User: The target is a GNAT family N-acetyltransferase from Anaerococcus: MYRQENPRIYIEKINRQTAMDLKYWGKFEDPRLSGYNYGDLSDFEINFWYNSVSTPRKRYFAVKKSEDDRFIGFLGLKNYNPLTKRSKLGIVFDPNYVSDGFGYEAMNQFLDYYFIVLKFKEMLLEVNLFNERAINLYKKLGFKECGYTSEIFENQKIDVDERYFEKKHDIIYSKILIMNLKKDDYYEL

The starting binder is a nanobody, numbered sequentially: QVQLQESGGGSVQPGGSLTLSCAASGYGASFLNRGWFRQAPGKENEGVAAIDSEDDKATYADSVKGRFTISRDNAKDTVYLRMNSLKPEDTAIYYCASDSSGVRPRLDFEYWGQGTQVTVSS

A model of the two together, with the target as the first chain:
Amino acid sequence: MYRQENPRIYIEKINRQTAMDLKYWGKFEDPRLSGYNYGDLSDFEINFWYNSVSTPRKRYFAVKKSEDDRFIGFLGLKNYNPLTKRSKLGIVFDPNYVSDGFGYEAMNQFLDYYFIVLKFKEMLLEVNLFNERAINLYKKLGFKECGYTSEIFENQKIDVDERYFEKKHDIIYSKILIMNLKKDDYYEL
Amino acid sequence: QVQLQESGGGSVQPGGSLTLSCAASGYGASFLNRGWFRQAPGKENEGVAAIDSEDDKATYADSVKGRFTISRDNAKDTVYLRMNSLKPEDTAIYYCASDSSGVRPRLDFEYWGQGTQVTVSS
Repeated sequence: MYRQENPRIYIEKINRQTAMDLKYWGKFEDPRLSGYNYGDLSDFEINFWYNSVSTPRKRYFAVKKSEDDRFIGFLGLKNYNPLTKRSKLGIVFDPNYVSDGFGYEAMNQFLDYYFIVLKFKEMLLEVNLFNERAINLYKKLGFKECGYTSEIFENQKIDVDERYFEKKHDIIYSKILIMNLKKDDYYEL
Repeated sequence: QVQLQESGGGSVQPGGSLTLSCAASGYGASFLNRGWFRQAPGKENEGVAAIDSEDDKATYADSVKGRFTISRDNAKDTVYLRMNSLKPEDTAIYYCASDSSGVRPRLDFEYWGQGTQVTVSS
């Protein structure tokens, strides 16, 4: 059982006011991570994003710093399925906060909520193969590789590294790792 | 691979109405979100309206709320922008756009049409 007496972060359901703070997030310089640069979004695009994550099939949460309530990340459950007790994780942090262990702390708090409070049995995720830092985080949390896929990559102007991408008919596809975590496996760590 | 074609632009008097259409083609086009953006002379591109592909939930810029309506015809992969109570400040080139899919993308709009002119003048 993971426990921290004075946690550095807390998690709450996201609201529109918090979502508008995405505009103050930092920026990744790596062009492969440009799709995570939420700070580049206009007010219109942020409102569209918030509306799109507030649907019945999704559950999104803000990660905030305990000391100043700063919005530093979000977690989302997609394909939210209360009958099968499975969903797909999305997780994004403000680029200014990615190196401080906040992802690991947030995920441990969230997984307790997910497995114990929501009583879900399995969490799935998809991660770009190039994102080795995220993959290492997921493995540290106990996620296991369970499949591969590919999708059209959002940045078509990158240099293609065939370890992580493939180009078919002038379209760049990202190689994607599918991972899962089951409740029983998480608590047996 | 997704191709977007706008139509329905033109000239109207203030208070008039126009409906813009955005037809999409290509595999999976019906699963992508669509939006309308506009650029007036000397101004930056701005978002006008967008519609979520999963539940048809619409988002509008404050400047057009109550006057513009975005809708989708899934059978034709076509998105519409009905513009009522048009004002001279609505004069712009209107672009249809769709997002792209990805593992952790920002929901920004990657594919763009060629644009259609809307002019509101007396």

Advisor: Every structure here is computed, and every verdict on binding comes from a prediction of the interface rather than a measurement.

User: The first trial changes the binder's Asp55 to Arg in CDR2, and Val103 to Ile and Arg106 to Tyr in CDR3. What do the old residues touch, and what happens?

Advisor: Asp55 grazes target Thr55, and Val103 rests on target Asn128 and Ile176. Arg106 lies against target Gly35 and Leu41 and hydrogen-bonds to the Ser34 backbone. The variant comes out behind in the prediction. It has no reliable placement on the target, so contacts cannot explain why.

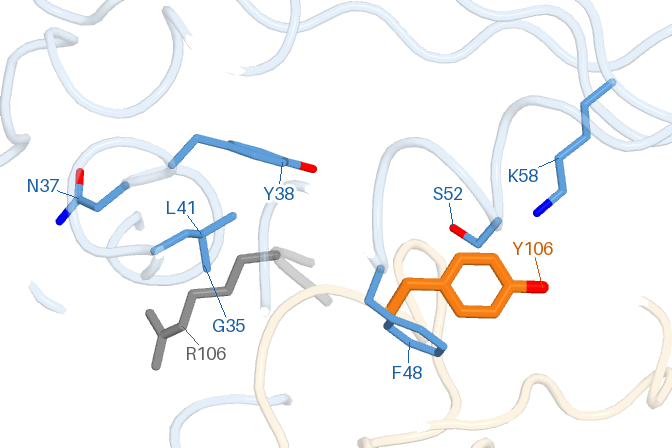
Arg106 to Tyr, overlaid on the earlier pose near target Gly35, Tyr38 and Leu41, with the old side chain gray, the new one orange and the target blue. Each close-up shows one of several predicted models, with close polar atoms joined by dashes; the text counts only contacts that most of the models share.

User: What about Ser101 to Arg, Pro105 to Arg and Leu107 to Pro, all in CDR3?

Advisor: Ser101 brushes target Ile152 and Glu154, the Pro105 backbone hydrogen-bonds to target Tyr38, and Leu107 touches target Phe48. Predicted affinity is far higher, making this the best design so far. Arg101 meets target Ile152, while Arg105 lies along target Gly35 and Tyr36 and forms a salt bridge with Glu154. Pro107 nestles against target Leu41, Phe48 and Trp49, and the unchanged Arg104 pairs with target Glu151. Charge pairing and broader hydrophobic contact probably both contribute.

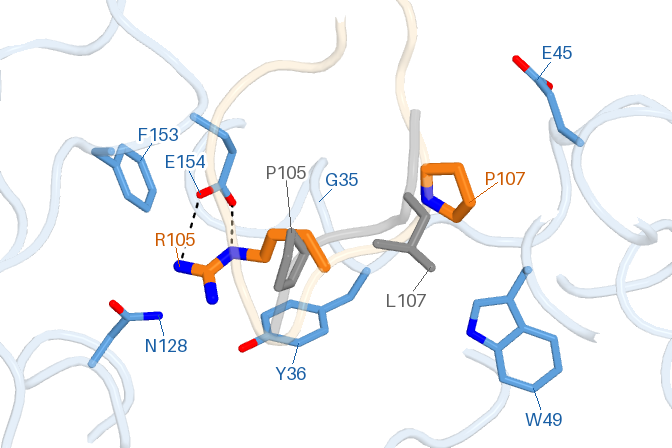
Pro105 to Arg and Leu107 to Pro, with target Gly35, Tyr36, Trp49 and Glu154.

User: And Ala50 to Trp with Asp52 to Arg, in CDR2?

Advisor: Both old residues touch Phe48 on a target helix, and Ala50 also meets Phe44. This is expected to be a much weaker binder, and no dependable pose emerges. Two large side chains may crowd a surface where small ones fit.

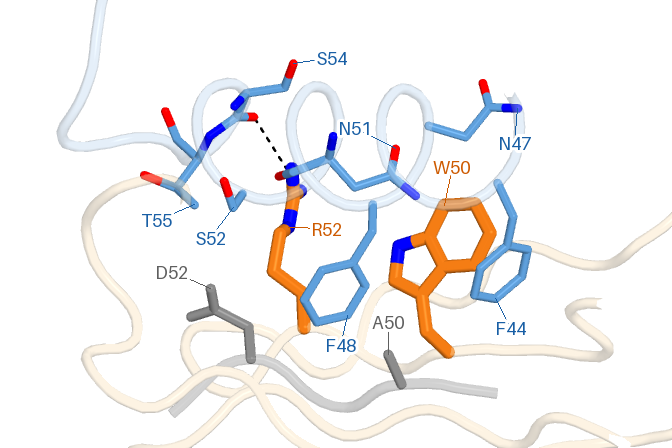
Ala50 to Trp and Asp52 to Arg, beside target Phe44, Phe48 and Asn51.

User: How do Ala50 to Ile, Arg101 to Tyr and Phe109 to Tyr fare?

Advisor: Ala50 sits on target Phe44 and Phe48, Arg101 on target Ile152, and CDR3's Phe109 on target Phe48. The trial falls far behind in the prediction. Ile50 and Tyr101 keep the same partners, but Tyr109 only skims target Glu45 and Phe48, and Arg105 loses its salt bridge to target Glu154. Extra bulk around Phe48 may disturb the fit.

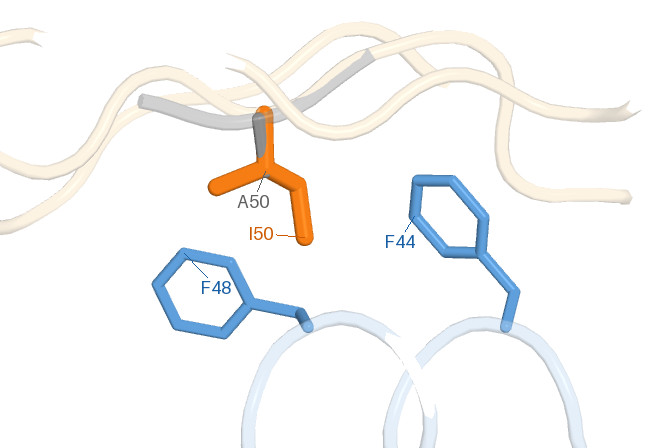
Ala50 to Ile, next to target Phe44 and Phe48.

User: What if Arg105 to Asn comes with Phe109 to Ile?

Advisor: Arg105 touches target Gly35 and Tyr36 and pairs with Glu154, while Phe109 leans on target Phe48. Together the mutations are predicted to be very harmful. There is no trustworthy pose to inspect, but removing a charge pair and an aromatic contact at once is a plausible cause.

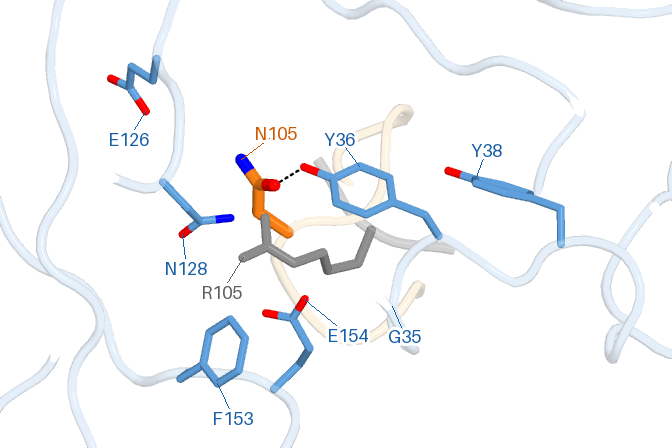
Arg105 to Asn, near target Gly35, Tyr36 and Glu154.

User: Next come Asp55 to Glu and Arg104 to Gly.

Advisor: Asp55 hardly reaches target Thr55, and Arg104 has its salt bridge with target Glu151. The variant comes out ahead in the prediction and becomes the best design so far. The longer Glu55 contacts target Thr55 and pairs with Arg57. The Gly104 backbone hydrogen-bonds to target Trp49, and Arg105 switches from target Glu154 to Glu151. Added reach in CDR2 and flexibility in CDR3 could each help.

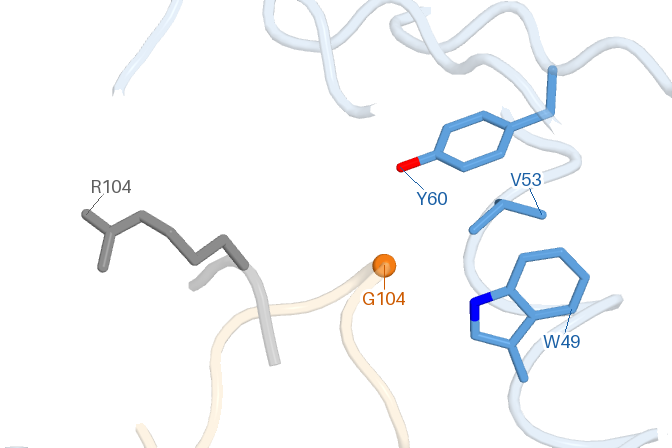
Arg104 to Gly, with the old binder overlaid on the new pose near target Trp49, Val53 and Tyr60.

User: What do Asn33 to Phe in CDR1, Val103 to Ile and Asp108 to Arg in CDR3 do?

Advisor: Asn33 touches target Phe48, Val103 now touches target Ser52, and Asp108 has no lasting partner. Predicted affinity drops. Phe33 stays on target Phe48, Ile103 moves to target Glu126 and Ile176, and Arg108 pairs with target Asp40. However, the binder's Glu54 loses a salt bridge to target Lys58, and Gly104 loses its bond to target Trp49. Those losses may outweigh the gains.

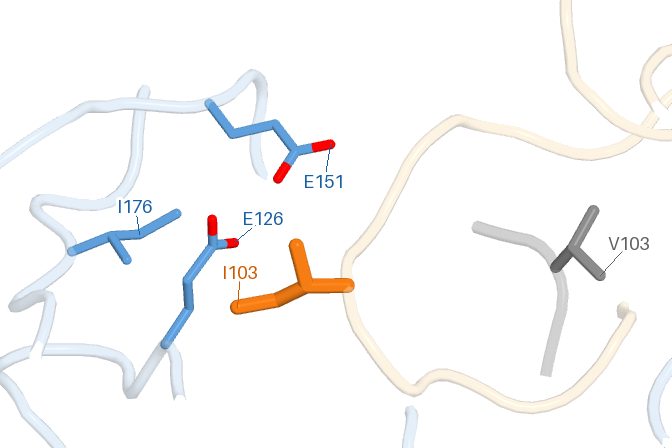
Val103 to Ile, with the old binder overlaid on the new pose near target Glu126, Glu151 and Ile176.

User: How about Arg101 to Gly and Gly104 to Arg?

Advisor: Arg101 rests against target Glu154, and Gly104 hydrogen-bonds to target Trp49. A weaker binder is expected. Neither new residue holds a steady contact, and Arg105 lets go of target Glu151. An arginine seemingly cannot just be moved elsewhere along this loop.

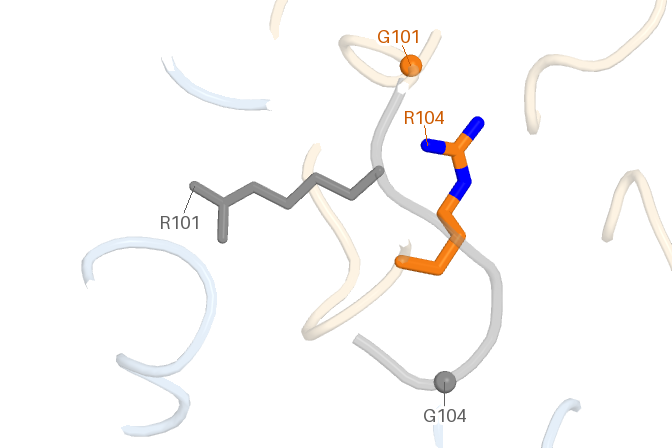
Gly104 to Arg and Arg101 to Gly, with the old binder overlaid on the new pose and no target residue close enough to draw.

User: Suppose the mutations are Asn33 to Phe, Ser100 to Arg and Arg106 to Ser.

Advisor: Asn33 touches target Phe48, and CDR3's Ser100 has no regular partner. Arg106 lies on target Gly35, Tyr38 and Leu41, hydrogen-bonds to Asn37 and Tyr38, and pairs with Asp40. The prediction puts this variant far behind. Phe33 keeps its partner, Arg100 reaches target Ile152, and Ser106 hydrogen-bonds to target Gly35 and Tyr38. The binder shifts, and the salt bridges to target Asp40 and Lys58 disappear, which may explain the decline.

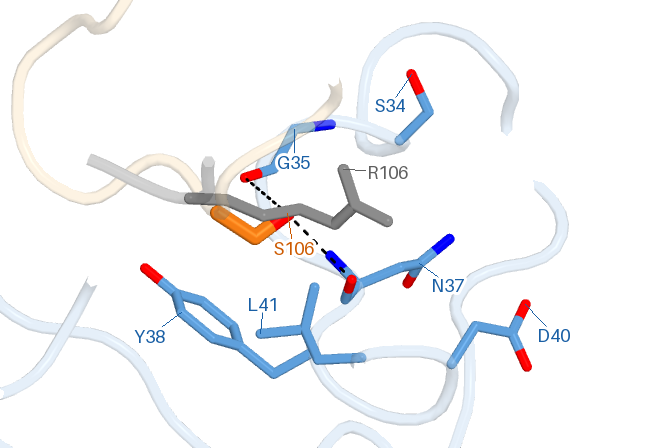
Arg106 to Ser, among target Gly35, Asn37, Tyr38, Asp40 and Leu41.

User: What happens with Asp52 to Glu, Pro107 to Lys and Phe109 to Lys?

Advisor: All three old residues touch target Phe48, and Pro107 also meets Leu41 and Trp49. Predicted affinity is much lower, with no credible pose. The likely trouble is two lysines on a hydrophobic patch, where burying a charge is costly.

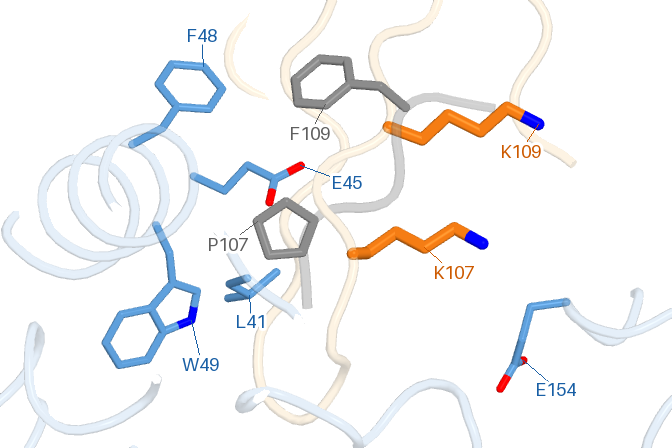
Pro107 to Lys and Phe109 to Lys, facing target Leu41, Glu45, Phe48 and Trp49.

User: And Lys57 to Leu and Thr59 to Gln in CDR2, plus Arg105 to His?

Advisor: Lys57 touches target Asn51. Thr59 hydrogen-bonds to that same residue and contacts target Asn47 and Phe48. Arg105 pairs with target Glu151, though close to the like-charged Lys78. The combination is predicted to be harmful. Gln59 keeps threonine's contacts and adds target Phe44, but Leu57 and His105 make only glancing ones. Losing the salt bridge with no firm replacement may be the cost.

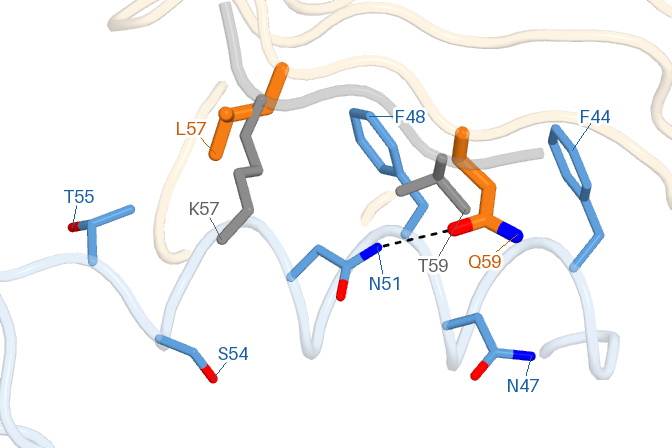
Thr59 to Gln and Lys57 to Leu, along target Phe44, Asn47, Phe48 and Asn51.

User: What of Lys57 to Ile, Arg106 to Ser and Asp108 to Arg?

Advisor: Lys57 touches target Asn51, Arg106 lies along the target's Gly35 to Leu41 stretch and pairs with Asp40, and Asp108 has no steady contact. This is expected to be a stronger binder, and it becomes the best design so far. Ile57 spreads across target Asn51, Ser52 and Thr55. Ser106 hydrogen-bonds to target Gly35 and Tyr38, while Arg108 takes over Asp40. These last two mutations each appeared in a losing trial, so they may work as a pair, although Ile57 could also account for the gain.

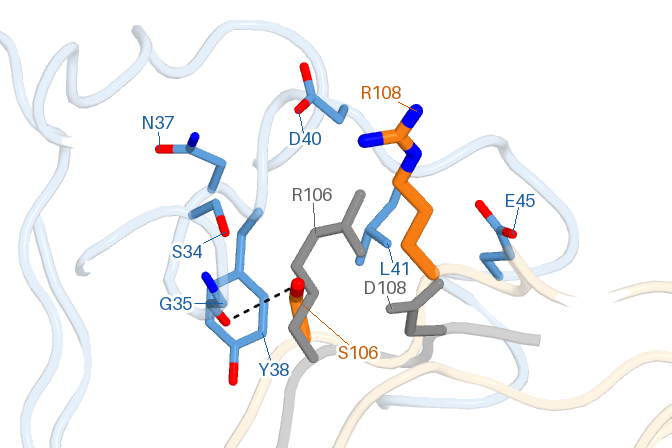
Arg106 to Ser and Asp108 to Arg, with target Gly35, Tyr38, Asp40 and Leu41.

User: How do Ile51 to Val in CDR2, Gly104 to Asp and Arg105 to Lys compare?

Advisor: Ile51 grazes target Phe48, and Gly104 now only brushes target Tyr36, Tyr38 and Lys78. Arg105 hydrogen-bonds to target Tyr36 and Tyr38 and is paired with Glu154 again. The mutations are predicted to be harmless but bring no clear gain, so they are not kept. Val51 remains peripheral, and Lys105 preserves the salt bridge. Asp104 pairs with target Lys78 and hydrogen-bonds to target Tyr38 and Tyr60, perhaps offsetting Arg108's loss of target Asp40.

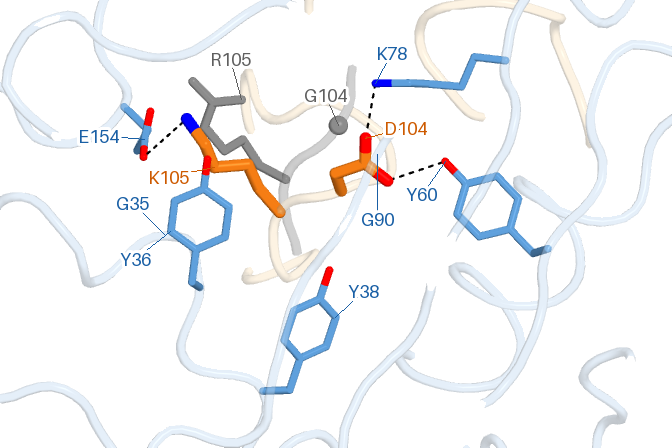
Arg105 to Lys and Gly104 to Asp, near target Tyr38, Tyr60, Lys78 and Glu154.

User: What about Arg105 to Ser with Ser106 to Arg?

Advisor: Arg105 pairs with target Glu154, and Ser106 hydrogen-bonds to target Gly35 and Tyr38. Predicted affinity is about the same, and the best design so far stands. Ser105 hydrogen-bonds to target Glu154, while Arg106 claims target Asp40 as Arg108 releases it. Both acids still have partners, which may matter more than which residue serves them.

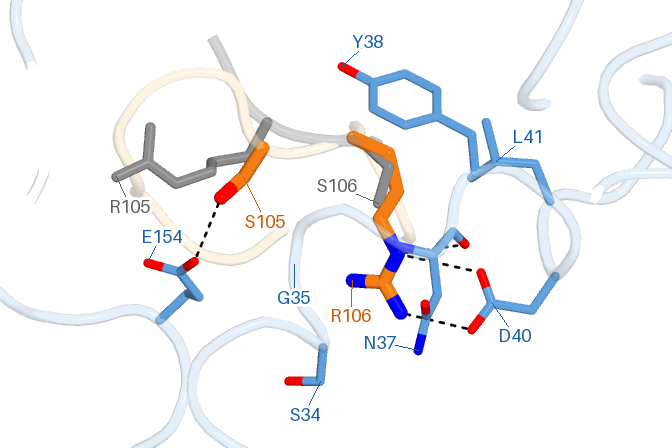
Ser106 to Arg and Arg105 to Ser, with target Gly35, Asp40 and Glu154.

User: And Ile57 to Phe with Gly104 to Lys?

Advisor: Ile57 covers target Asn51, Ser52 and Thr55, while Gly104 sits loosely by target Tyr36, Tyr38 and Lys78. This one comes out behind in the prediction. Phe57 trades target Thr55 for Phe48, Asp52 loses its contact with target Phe48, and Glu54 loses target Lys58. Lys104 finds little to hold. The ring may displace its neighbors, and a positive charge may sit poorly near target Lys78.

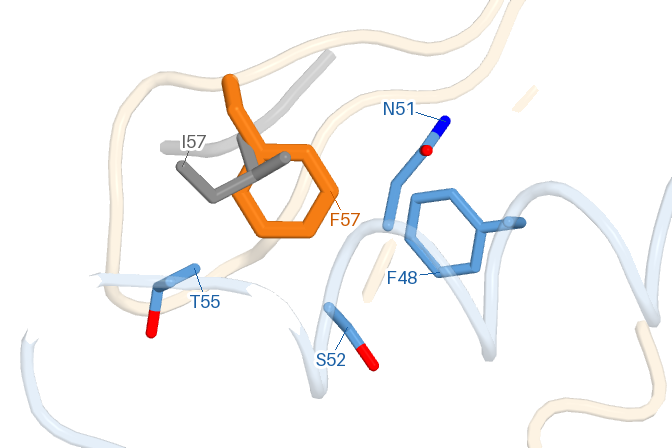
Ile57 to Phe, against target Phe48, Asn51, Ser52 and Thr55.

User: What follows from Tyr27 to Trp and Gly28 to Leu in CDR1, with Glu55 to Trp?

Advisor: Tyr27 rests on target Ile152 and Ile171, and Gly28 has no stable contact. Glu55 touches target Arg57, hydrogen-bonds to Thr55 and pairs with Lys58. Binding is predicted to weaken. Trp27 keeps the same partners and Leu28 reaches target Ile152, but Trp55 retains only target Arg57. The extra hydrophobic contact probably fails to repay the lost polar bonds.

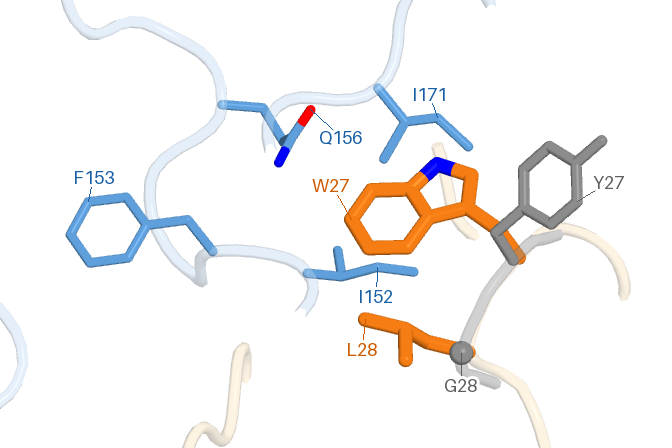
Tyr27 to Trp and Gly28 to Leu, beside target Ile152 and Ile171.

User: How does the binder respond to Ala50 to Phe, Thr59 to Lys and Phe109 to Arg?

Advisor: All three old residues touch target Phe48. Ala50 also meets target Phe44, Thr59 contacts target Asn47 and Asn51, and Phe109 lies on target Glu45, bonding to it through the backbone. A far weaker binder is expected. The pose moves: Phe50 leaves target Phe44 for Phe48, Asn51 and Ser52, Lys59 hydrogen-bonds to target Asn51 and Ser54, and Arg109 holds nothing steadily. Bulk and charge probably push the binder along the helix.

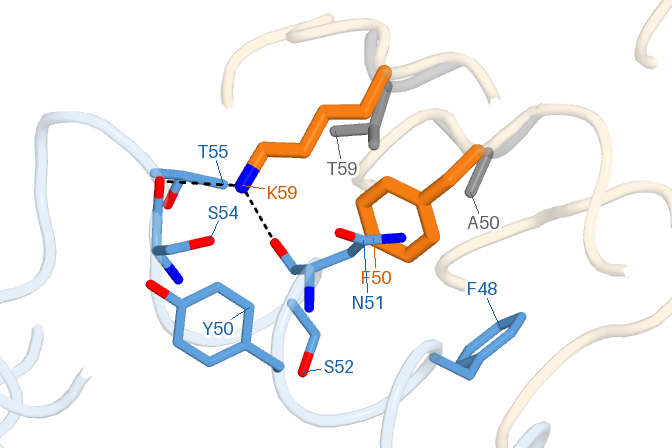
Thr59 to Lys and Ala50 to Phe, with the old binder overlaid on the new pose near target Phe48, Asn51 and Ser54.

User: Which design is best overall, and what does this target want?

Advisor: The best is the design from trial twelve: QVQLQESGGGSVQPGGSLTLSCAASGYGASFLNRGWFRQAPGKENEGVAAIDSEEDIATYADSVKGRFTISRDNAKDTVYLRMNSLKPEDTAIYYCASDSRGVGRSPRFEYWGQGTQVTVSS

It carries Asp55 to Glu, Lys57 to Ile, Ser101 to Arg, Arg104 to Gly, Pro105 to Arg, Arg106 to Ser, Leu107 to Pro and Asp108 to Arg. Its modelled interface is confident, and its predicted affinity is far above the starting design's.

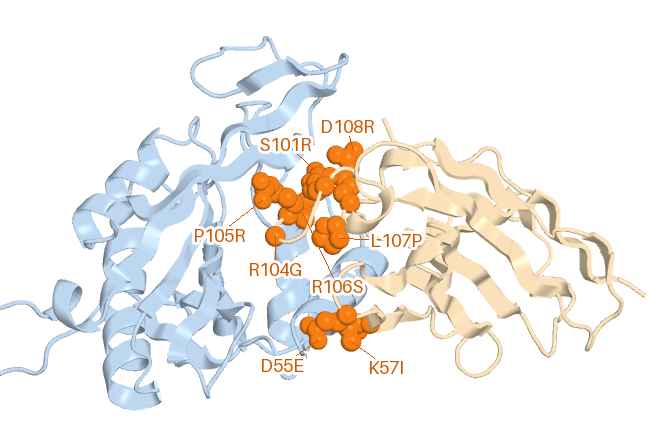
The final complex, with the target pale blue, the binder pale orange and side chains that differ from the start as orange spheres.

The predictions favor a close fit over the target's hydrophobic patch of Leu41, Phe44, Phe48 and Trp49. The binder covers it with small Ala50, compact Pro107 and aromatic Phe109, supported by Asn33, Phe37, Asp52 and Thr59. Nearby, Ile57 suits the helix end, and Tyr27 covers target Ile152 and Ile171.

Around that core, they favor complementary polar partners. Acidic binder residues at 54 and 55 face target Lys58, an arginine at 106 or 108 meets target Asp40, and Arg101 and Arg105 lie by target Glu154. Lysine or serine can also serve at 105 in the combinations tried, while Ser106 bonds to target Gly35 and Tyr38.

Since mutations always come in groups, the cautions are inferences. The predictions favor glycine or aspartate over a positive residue at binder position 104, and disfavor enlarging Ala50, putting phenylalanine at 33 or 57, replacing Phe109, or bringing new charges onto the hydrophobic patch.